A methionine on a helix, beside a strand whose backbone is open to pairing, marks this site on the regulatory chain of aspartate carbamoyltransferase from the Asgard group.

The target sequence is: METVKEKKLIVTKIKEGTVIDRIPPGKAMKVLHVLGINENYPYTVALAMRVKSKKMQLKDIVKIKGKMLTPEESQKLSLIAPNAVVNIINDYKVEKKIVLEIPEQVSEIIRCLNPNCVTNNREPVSPIFSVVSKEPLILRCKYCDRLLEGQNLSEQL

The starting design, an 83-residue minibinder, is: QEEEEVEVEIDLSEFGFKSVKKVTAKFIKRPGKPNTKEVNINGNPLYISYYDDGLFILYLPKEDKEELEKVKNKEEFIKKLLQ

Predicted complex (target, then binder):
Amino acid sequence: METVKEKKLIVTKIKEGTVIDRIPPGKAMKVLHVLGINENYPYTVALAMRVKSKKMQLKDIVKIKGKMLTPEESQKLSLIAPNAVVNIINDYKVEKKIVLEIPEQVSEIIRCLNPNCVTNNREPVSPIFSVVSKEPLILRCKYCDRLLEGQNLSEQL
Amino acid sequence: QEEEEVEVEIDLSEFGFKSVKKVTAKFIKRPGKPNTKEVNINGNPLYISYYDDGLFILYLPKEDKEELEKVKNKEEFIKKLLQ
């Protein structure tokens, strides 16, 4: 039998940061991209890719020293890695655990591609999309009703 | 008698590396035992370990690299990261 404690702590303990578990296999690099992590990041980053998982056969895991999530980043992660588990570490302990879910609405992080949309007219109106399909992911602009899907959507994530 | 060799290509473009998009490394496939390669990218080490068909990457900026350099057995350290 394997428990969380017996398999738990494969990633080196960190004082502050974020550990994201149950990432769909192949998505770890995209997760790092969404979180703004690149070759200039000043702290340790650890990735485990294609690790065996009892719940999903394979998973990816990332551990990012010194990183805390913004609400924008959390929304984006929910879209690219639904069901992943975000562990916020403070003072060497899990301070908060969040299971990512695709929300009913997405605000601010996705631009509407309709040039005539009010969100594109210099008005101080932030874009809002409803999620009309989770798989495949399809969004509808709340202001102009245009759909956003496929590559046009994935390029913004 | 020969252990299976595997070649791994890692696409670093999504990791934001502009000067190096892909890194290729060869490993000897060993059940239950990691083997680890070091790649230097702009002065920072990137450690790549292959274990049970899983791929493990550890990026250490210079300051954290000094802590790893103090570890007696780097393979055992990386193994703990992977378990």

All structures and binding effects described here are computed, and none is measured. Every substitution is made in the binder, and each round is compared with the best design so far.

What happens to the interaction when Phe56 goes to Tyr, Tyr59 to Ala and Leu60 to Ser? All lie in the binder's fifth strand. Phe56 touches target Ala48 and Val51, Tyr59 packs against and hydrogen-bonds to target Glu39 and Val45, and Leu60 rests on target Thr44.

The predicted interaction loosens greatly, and no reliable pose emerges. Trimming large side chains probably undermines this strand, though the blame cannot be divided among the substitutions.

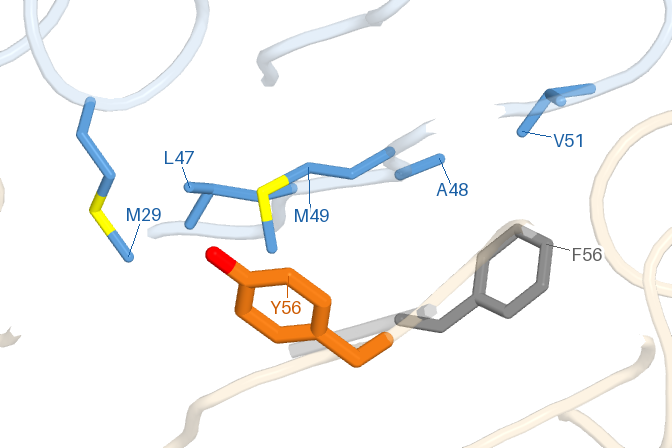
Phe56 to Tyr is overlaid on the earlier pose near target Ala48 and Val51, with the old side chain gray, the new one orange and target residues blue. These views use one predicted model apiece and draw its polar contacts as dashes; the text counts only contacts that most of the models share.

Does Tyr59 to Asn alone, replacing the ring that lies against target Glu39 and Val45, compromise binding?

Yes, predicted binding suffers severely, again without a dependable pose. Asparagine could still offer backbone hydrogen bonds, so tyrosine's bulk or reach probably helps seat the strand.

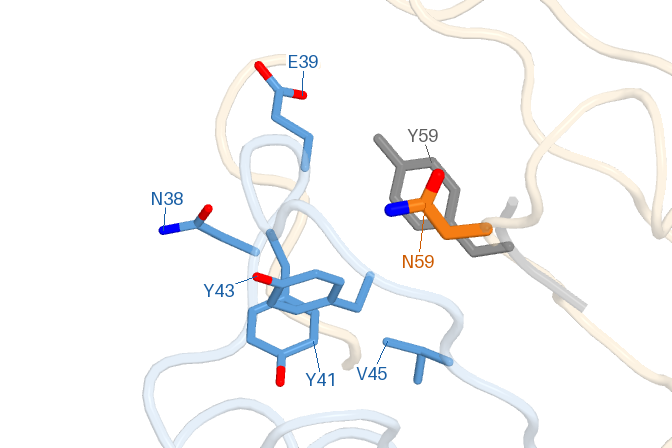
Tyr59 to Asn is overlaid on the earlier pose near target Glu39, Tyr41 and Val45.

Does Asp52 to Trp, at a loop position with no lasting target contact, reduce binding?

No, predicted binding holds. Tryptophan finds no steady partner either, so its large ring apparently goes unused. The starting design remains the best so far.

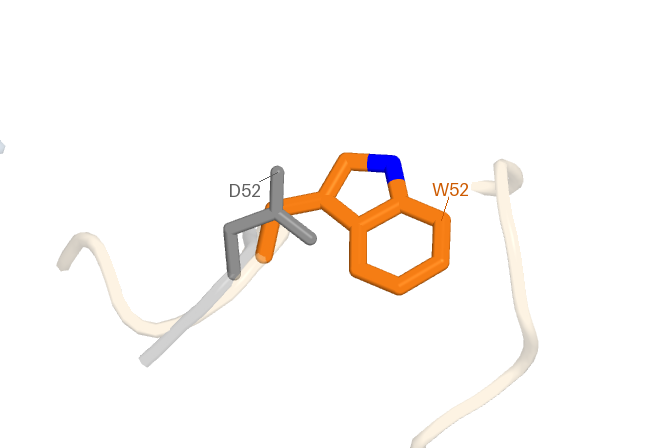
Asp52 to Trp is shown with no target residue close enough to draw.

What does Lys70 to Glu do to the interaction? The lysine, in the sixth strand, has no consistent contact with the target.

It tightens the modelled interaction and is carried forward. Glu70 packs against target Lys8 and forms a salt bridge with it, so charge complementarity is the likely reason. The pose also shifts: binder Pro34 meets target Lys7 and Lys8, and binder Phe15 reaches target Val45, while binder Tyr59 stops packing against target Glu39.

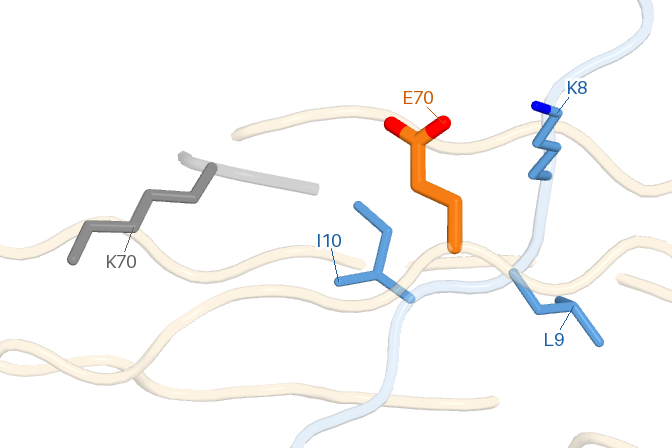
Lys70 to Glu is shown near target Lys8, Leu9 and Ile10, with the old binder overlaid on the new pose.

Does Glu14 to Leu, at a loop position resting on the target's helical Met29, compromise binding?

No, it is predicted to match the best design so far, and it is not adopted in this round. Leucine touches the same methionine, suggesting that glutamate's carbon stem already serves about as well.

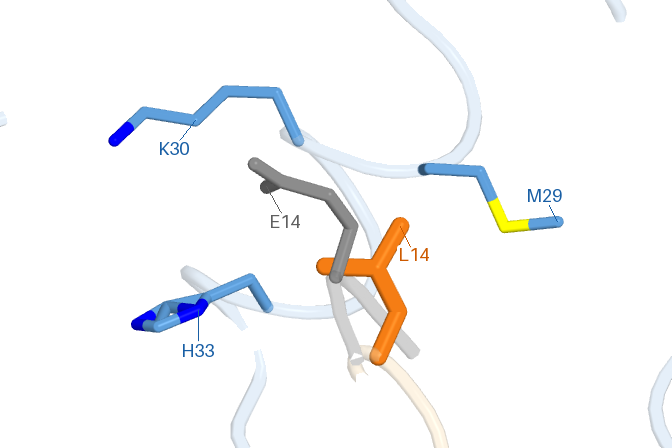
Glu14 to Leu is shown beside target Met29, Lys30 and His33.

Do Phe15 to Tyr, Glu67 to Tyr and Ile78 to Tyr reduce binding? In the loops, Phe15 lies against target Met29, Leu32 and Val45, and Glu67 grazes target Val11 and Thr12. Helical Ile78 touches target Val51 and Ile61.

No, computed binding holds, and the set is left behind. Tyr15 loses target Val45 and Tyr78 loses target Ile61, while the backbone of Tyr67 hydrogen-bonds to target Thr12. Binder Asp52 gains a salt bridge to target Lys52, but packing on target Ile10 and Val11 thins. The gains and losses may cancel.

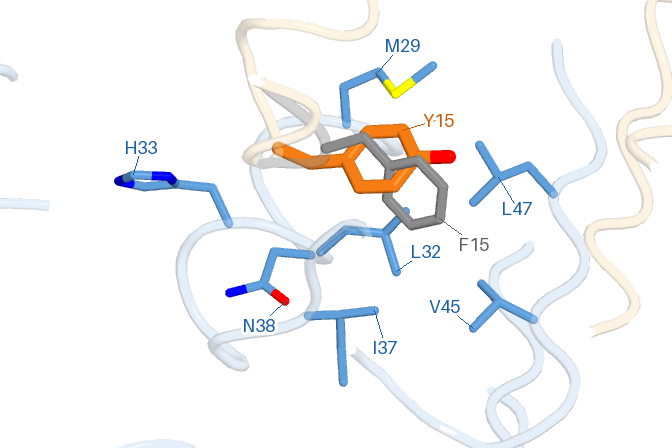
Phe15 to Tyr is shown among target Met29, Leu32, Ile37 and Val45.

How does Ile78 to Leu, on the helix facing target Val51 and Ile61, affect the interaction?

Nothing notable changes in the prediction, and isoleucine stays. Leucine keeps only target Val51, and binder Leu81 loses target Val11, so a little of this helix's packing seems dispensable.

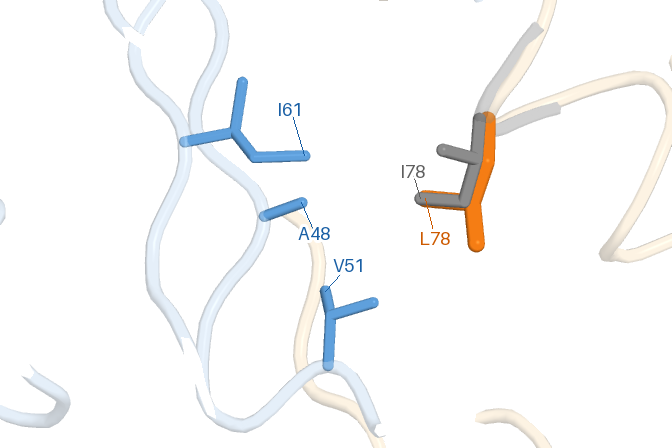
Ile78 to Leu is shown near target Ala48, Val51 and Ile61.

Does Glu67 to Val, in the loop that brushes target Val11 and Thr12, compromise binding?

No, predicted binding is level, and glutamate stays. Valine hydrogen-bonds to target Thr12 through its backbone, as tyrosine does, which suggests that the side chain matters little here.

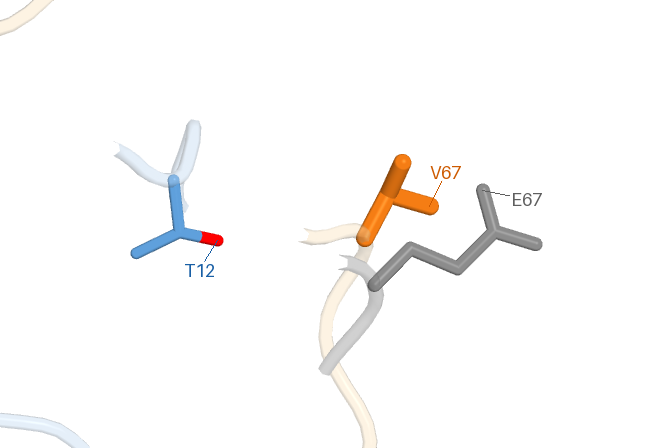
Glu67 to Val is shown beside target Thr12.

Do Lys33 to Tyr, Val71 to Gln and Phe77 to Met reduce binding? Loop residue Lys33 has no steady partner, Val71 in the sixth strand pairs with and packs against target Leu9, and helical Phe77 covers target Leu9, Ile10 and Val11.

No, binding is predicted to hold, though the set is not kept. The pose shifts, none of the new residues keeps a steady contact, and binder Pro34 lets go of the target. Binder Phe15 and Phe17 gain target Leu47 and Asn38, respectively, but the contacts do not fully explain the tolerance.

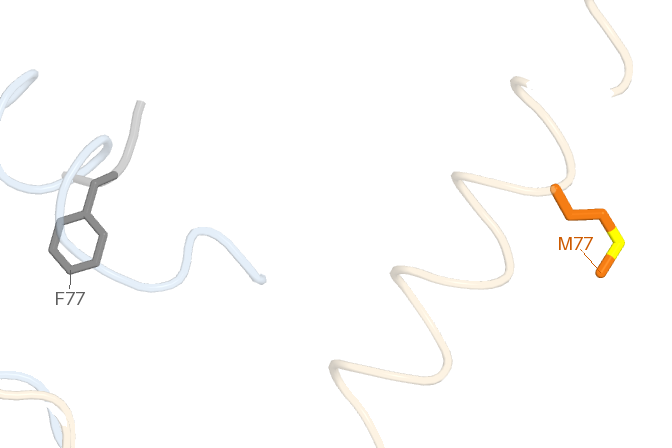
Phe77 to Met is shown with the old binder overlaid on the new pose and no target residue drawn.

What does Gly54 to Ala do to the interaction? The glycine, in the fifth strand, only skims target Met49 and Arg50.

It tightens the predicted interaction and joins Glu70 in the best design so far. Alanine adds just a light touch on target Val51, while binder Lys37 and Phe56 gain target Val4 and Leu9, respectively, and the sixth strand loses some packing. Direct contact explains little, so replacing flexible glycine may help by steadying the strand.

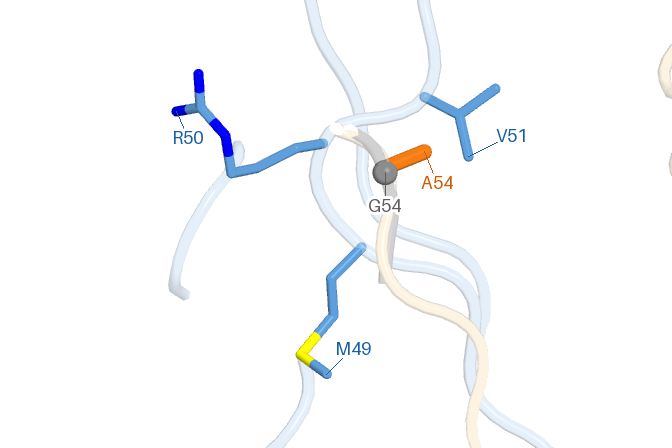
Gly54 to Ala is shown beside target Met49, Arg50 and Val51.

Do Glu14 to Leu, Glu38 to Lys and Ile57 to Leu together compromise binding? Glu14 touches target Met29. Glu38, in the third strand, pairs with the backbone of target Thr3 and forms a salt bridge with target Lys5. Ile57, in the fifth, pairs with target Leu47 and packs against it and Met49.

No, they are a predicted improvement, and all are carried forward. Both leucines keep their predecessors' contacts. Lys38 now pairs with the backbone of target Glu2 and touches target Val4, binder Thr36 pairs with that valine, and binder Ala25 and Lys37 meet target Met1. A better fit along the target's N-terminus is plausible, but no single substitution can be credited.

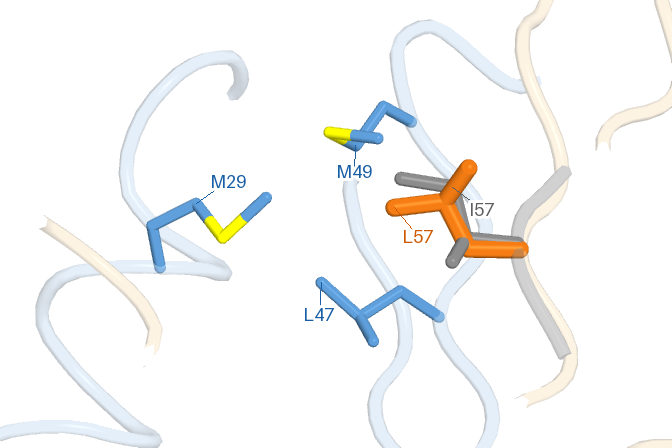
Ile57 to Leu is shown near target Met29, Leu47 and Met49.

Do Phe17 to Val, Leu68 to Phe and Glu70 to Asn reduce binding? Loop residues Phe17 and Leu68 touch target Glu39 and Ile10, respectively. Glu70 also touches that isoleucine and now forms salt bridges with target Lys5 and Lys8.

Yes, predicted binding falls sharply. In a shifted pose, Val17 hardly reaches target Glu39, and Phe68 and Asn70 have no stable contacts. Losing the negative charge probably contributes, although lost packing could matter too.

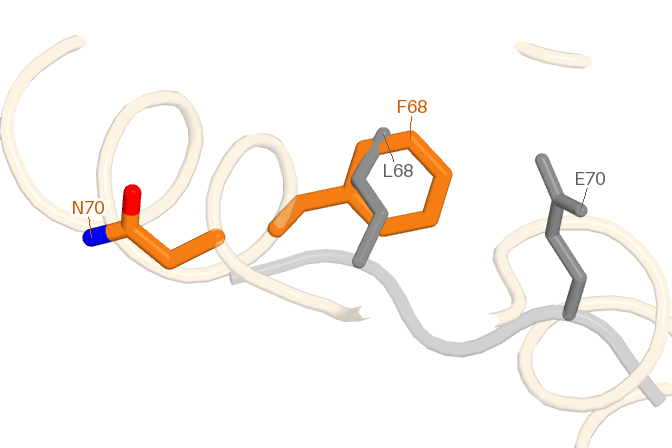
Glu70 to Asn and Leu68 to Phe are shown with the old binder overlaid on the new pose and no target residue drawn.

What does Phe77 to Tyr do to the interaction, where the helix now rests on target Leu9 and Val11?

It loosens the modelled interaction. The pose moves, Tyr77 loses steady contact, and links to target Met1, Glu6 and Lys7 disappear. Since methionine here is tolerated in combination despite also losing contact, the trouble may be fitting a polar hydroxyl into nonpolar surroundings.

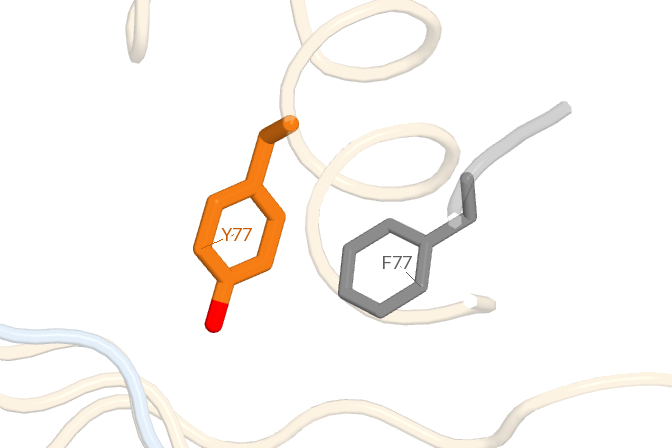
Phe77 to Tyr is shown with the old binder overlaid on the new pose and no target residue drawn.

Does Asp64 to Ala compromise binding? This loop aspartate hydrogen-bonds to the backbone and side chain of target Thr44, forms a salt bridge with target Lys65 and leans on target Tyr43.

Yes, binding is predicted to weaken. Alanine only grazes target Pro42 and Thr44, and the likely cost is the polar network that a methyl group cannot supply.

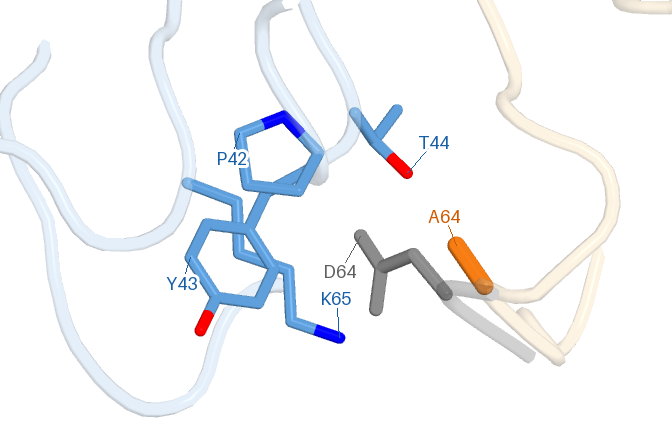
Asp64 to Ala is shown among target Pro42, Tyr43, Thr44 and Lys65.

Do Ala54 to Val, Glu67 to Asp and Glu70 to Ala reduce binding? Ala54 brushes target Met49 through Val51, the backbone of Glu67 bonds to target Thr12, and Glu70 engages target Lys5, Lys8 and Ile10.

Yes, computed binding drops, and the pose shifts. Val54 packs against target Val51, and Asp67 bonds to target Thr44 and Lys65, but Ala70 holds nothing steadily. The new contacts may fail to repay the lost salt bridges, although this round does not isolate that effect.

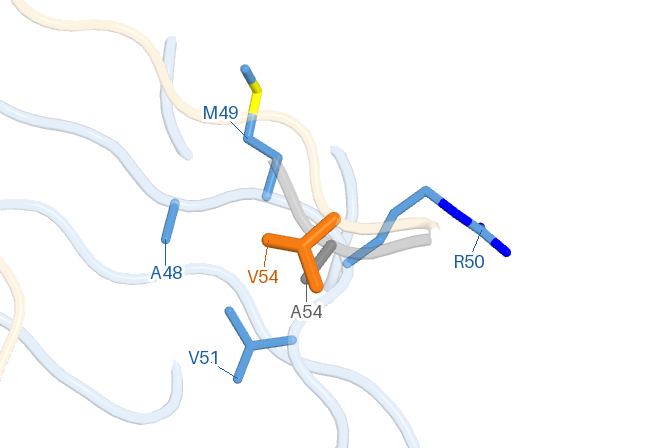
Ala54 to Val is shown near target Ala48, Met49, Arg50 and Val51.

How does Lys72 to Glu, in a loop touching target Lys8, affect the interaction?

The predicted interaction holds, and lysine stays. Glutamate touches the same residue without forming a salt bridge, suggesting that an opposite charge needs suitable geometry to help.

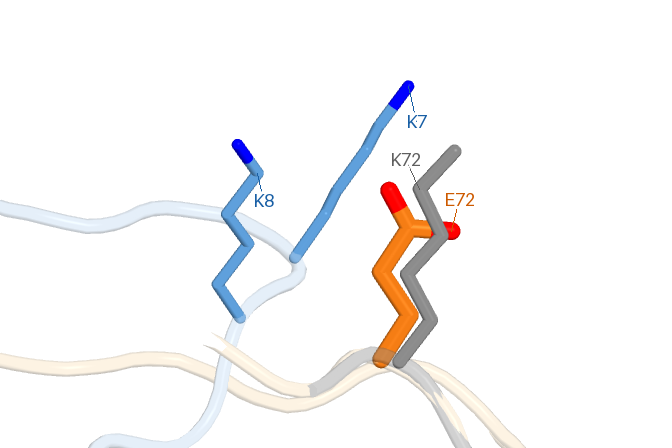
Lys72 to Glu is shown beside target Lys7 and Lys8.

Do Thr24 to Ile, Thr36 to Val and Leu81 to Phe compromise binding? Thr24, in the second strand, grazes target Met1. Thr36, in the third, hydrogen-bonds to the target backbone at Val4, Lys5 and Lys8. Helical Leu81 lies against target Ile61 and Lys63.

Yes, predicted binding is weaker. Ile24 has no steady contact, Val36 pairs with target Glu6 instead, and Phe81 spreads over target Ala46, Leu47, Ala48 and Ile61. Losing threonine's hydroxyl and altering the strand pairing may outweigh the added packing.

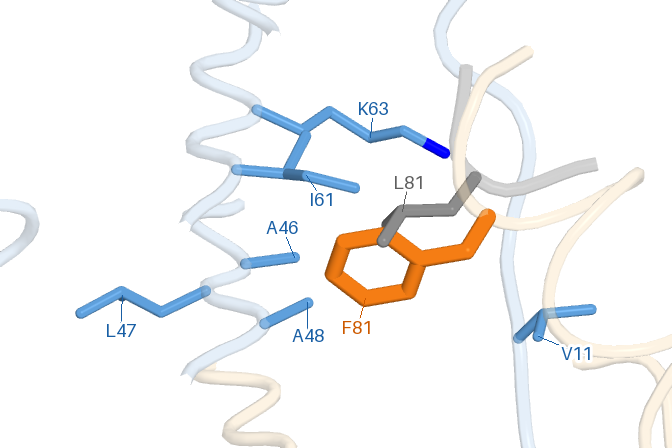
Leu81 to Phe is shown among target Ala46, Leu47, Ala48, Ile61 and Lys63.

Do Leu60 to Ser, Leu81 to Tyr and Gln83 to Met reduce binding? Leu60 rests on target Thr44, Leu81 touches target Ile61 and Lys63, and the backbone of terminal Gln83 bonds to that lysine.

Yes, they reduce predicted binding. Ser60 scarcely reaches target Thr44, and Met83 makes only glancing contacts. Tyr81 packs against target Val11, Ala46 and Ala48 and bonds to the backbone of target Leu47. The losses at binder positions 60 and 83 may be responsible, or an aromatic ring at 81 may fit less well than its contacts suggest.

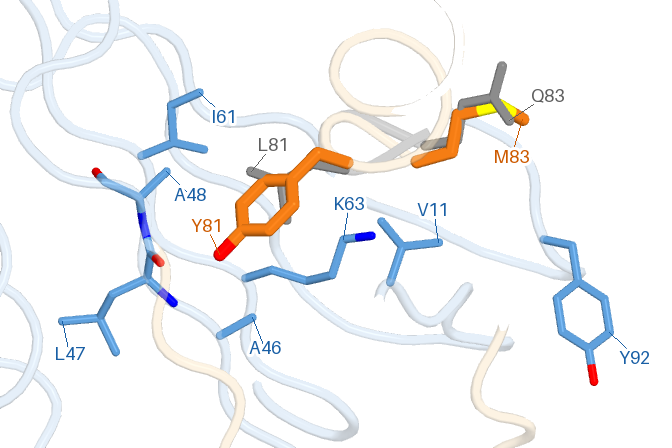
Leu81 to Tyr and Gln83 to Met are shown near target Val11, Ala46, Leu47, Lys63 and Tyr92.

The best design overall carries Glu14 to Leu, Glu38 to Lys, Gly54 to Ala, Ile57 to Leu and Lys70 to Glu. It is predicted to bind far better than the start, with a confidently modelled interface.

Its sequence is: QEEEEVEVEIDLSLFGFKSVKKVTAKFIKRPGKPNTKKVNINGNPLYISYYDDALFLLYLPKEDKEELEEVKNKEEFIKKLLQ

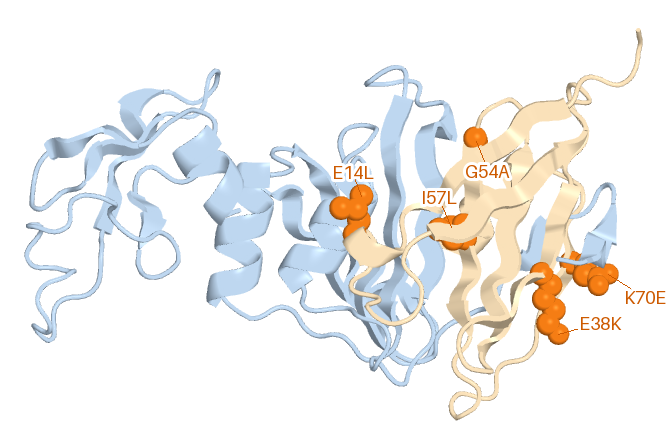
The final complex shows the target in pale blue and the binder in pale orange, with side chains that differ from the start as orange spheres.

The predictions favor a binder that pairs backbones with the target in several places: binder positions 55, 57 and 59 with target Met49, Leu47 and Val45, and the third and sixth strands with the target's N-terminal stretch. Around this frame they favor nonpolar packing, with binder Phe15 by target Met29 and Leu32, binder Leu57 on target Leu47 and Met49, and binder Phe77 over target Leu9 and Val11.

The clearest predicted preferences in the binder are tyrosine at 59, alanine over glycine at 54, aspartate at 64 facing target Thr44 and Lys65, and glutamate at 70 facing target Lys5 and Lys8. Binder positions 14, 52, 67, 72 and 78 tolerate the single substitutions tried. The predictions argue against shrinking Tyr59, removing the acid at 64 or 70, or adding a hydroxyl to Phe77. Serine at 60, valine at 36 and aromatic rings at 81 also look unpromising, though that evidence comes only from combined substitutions.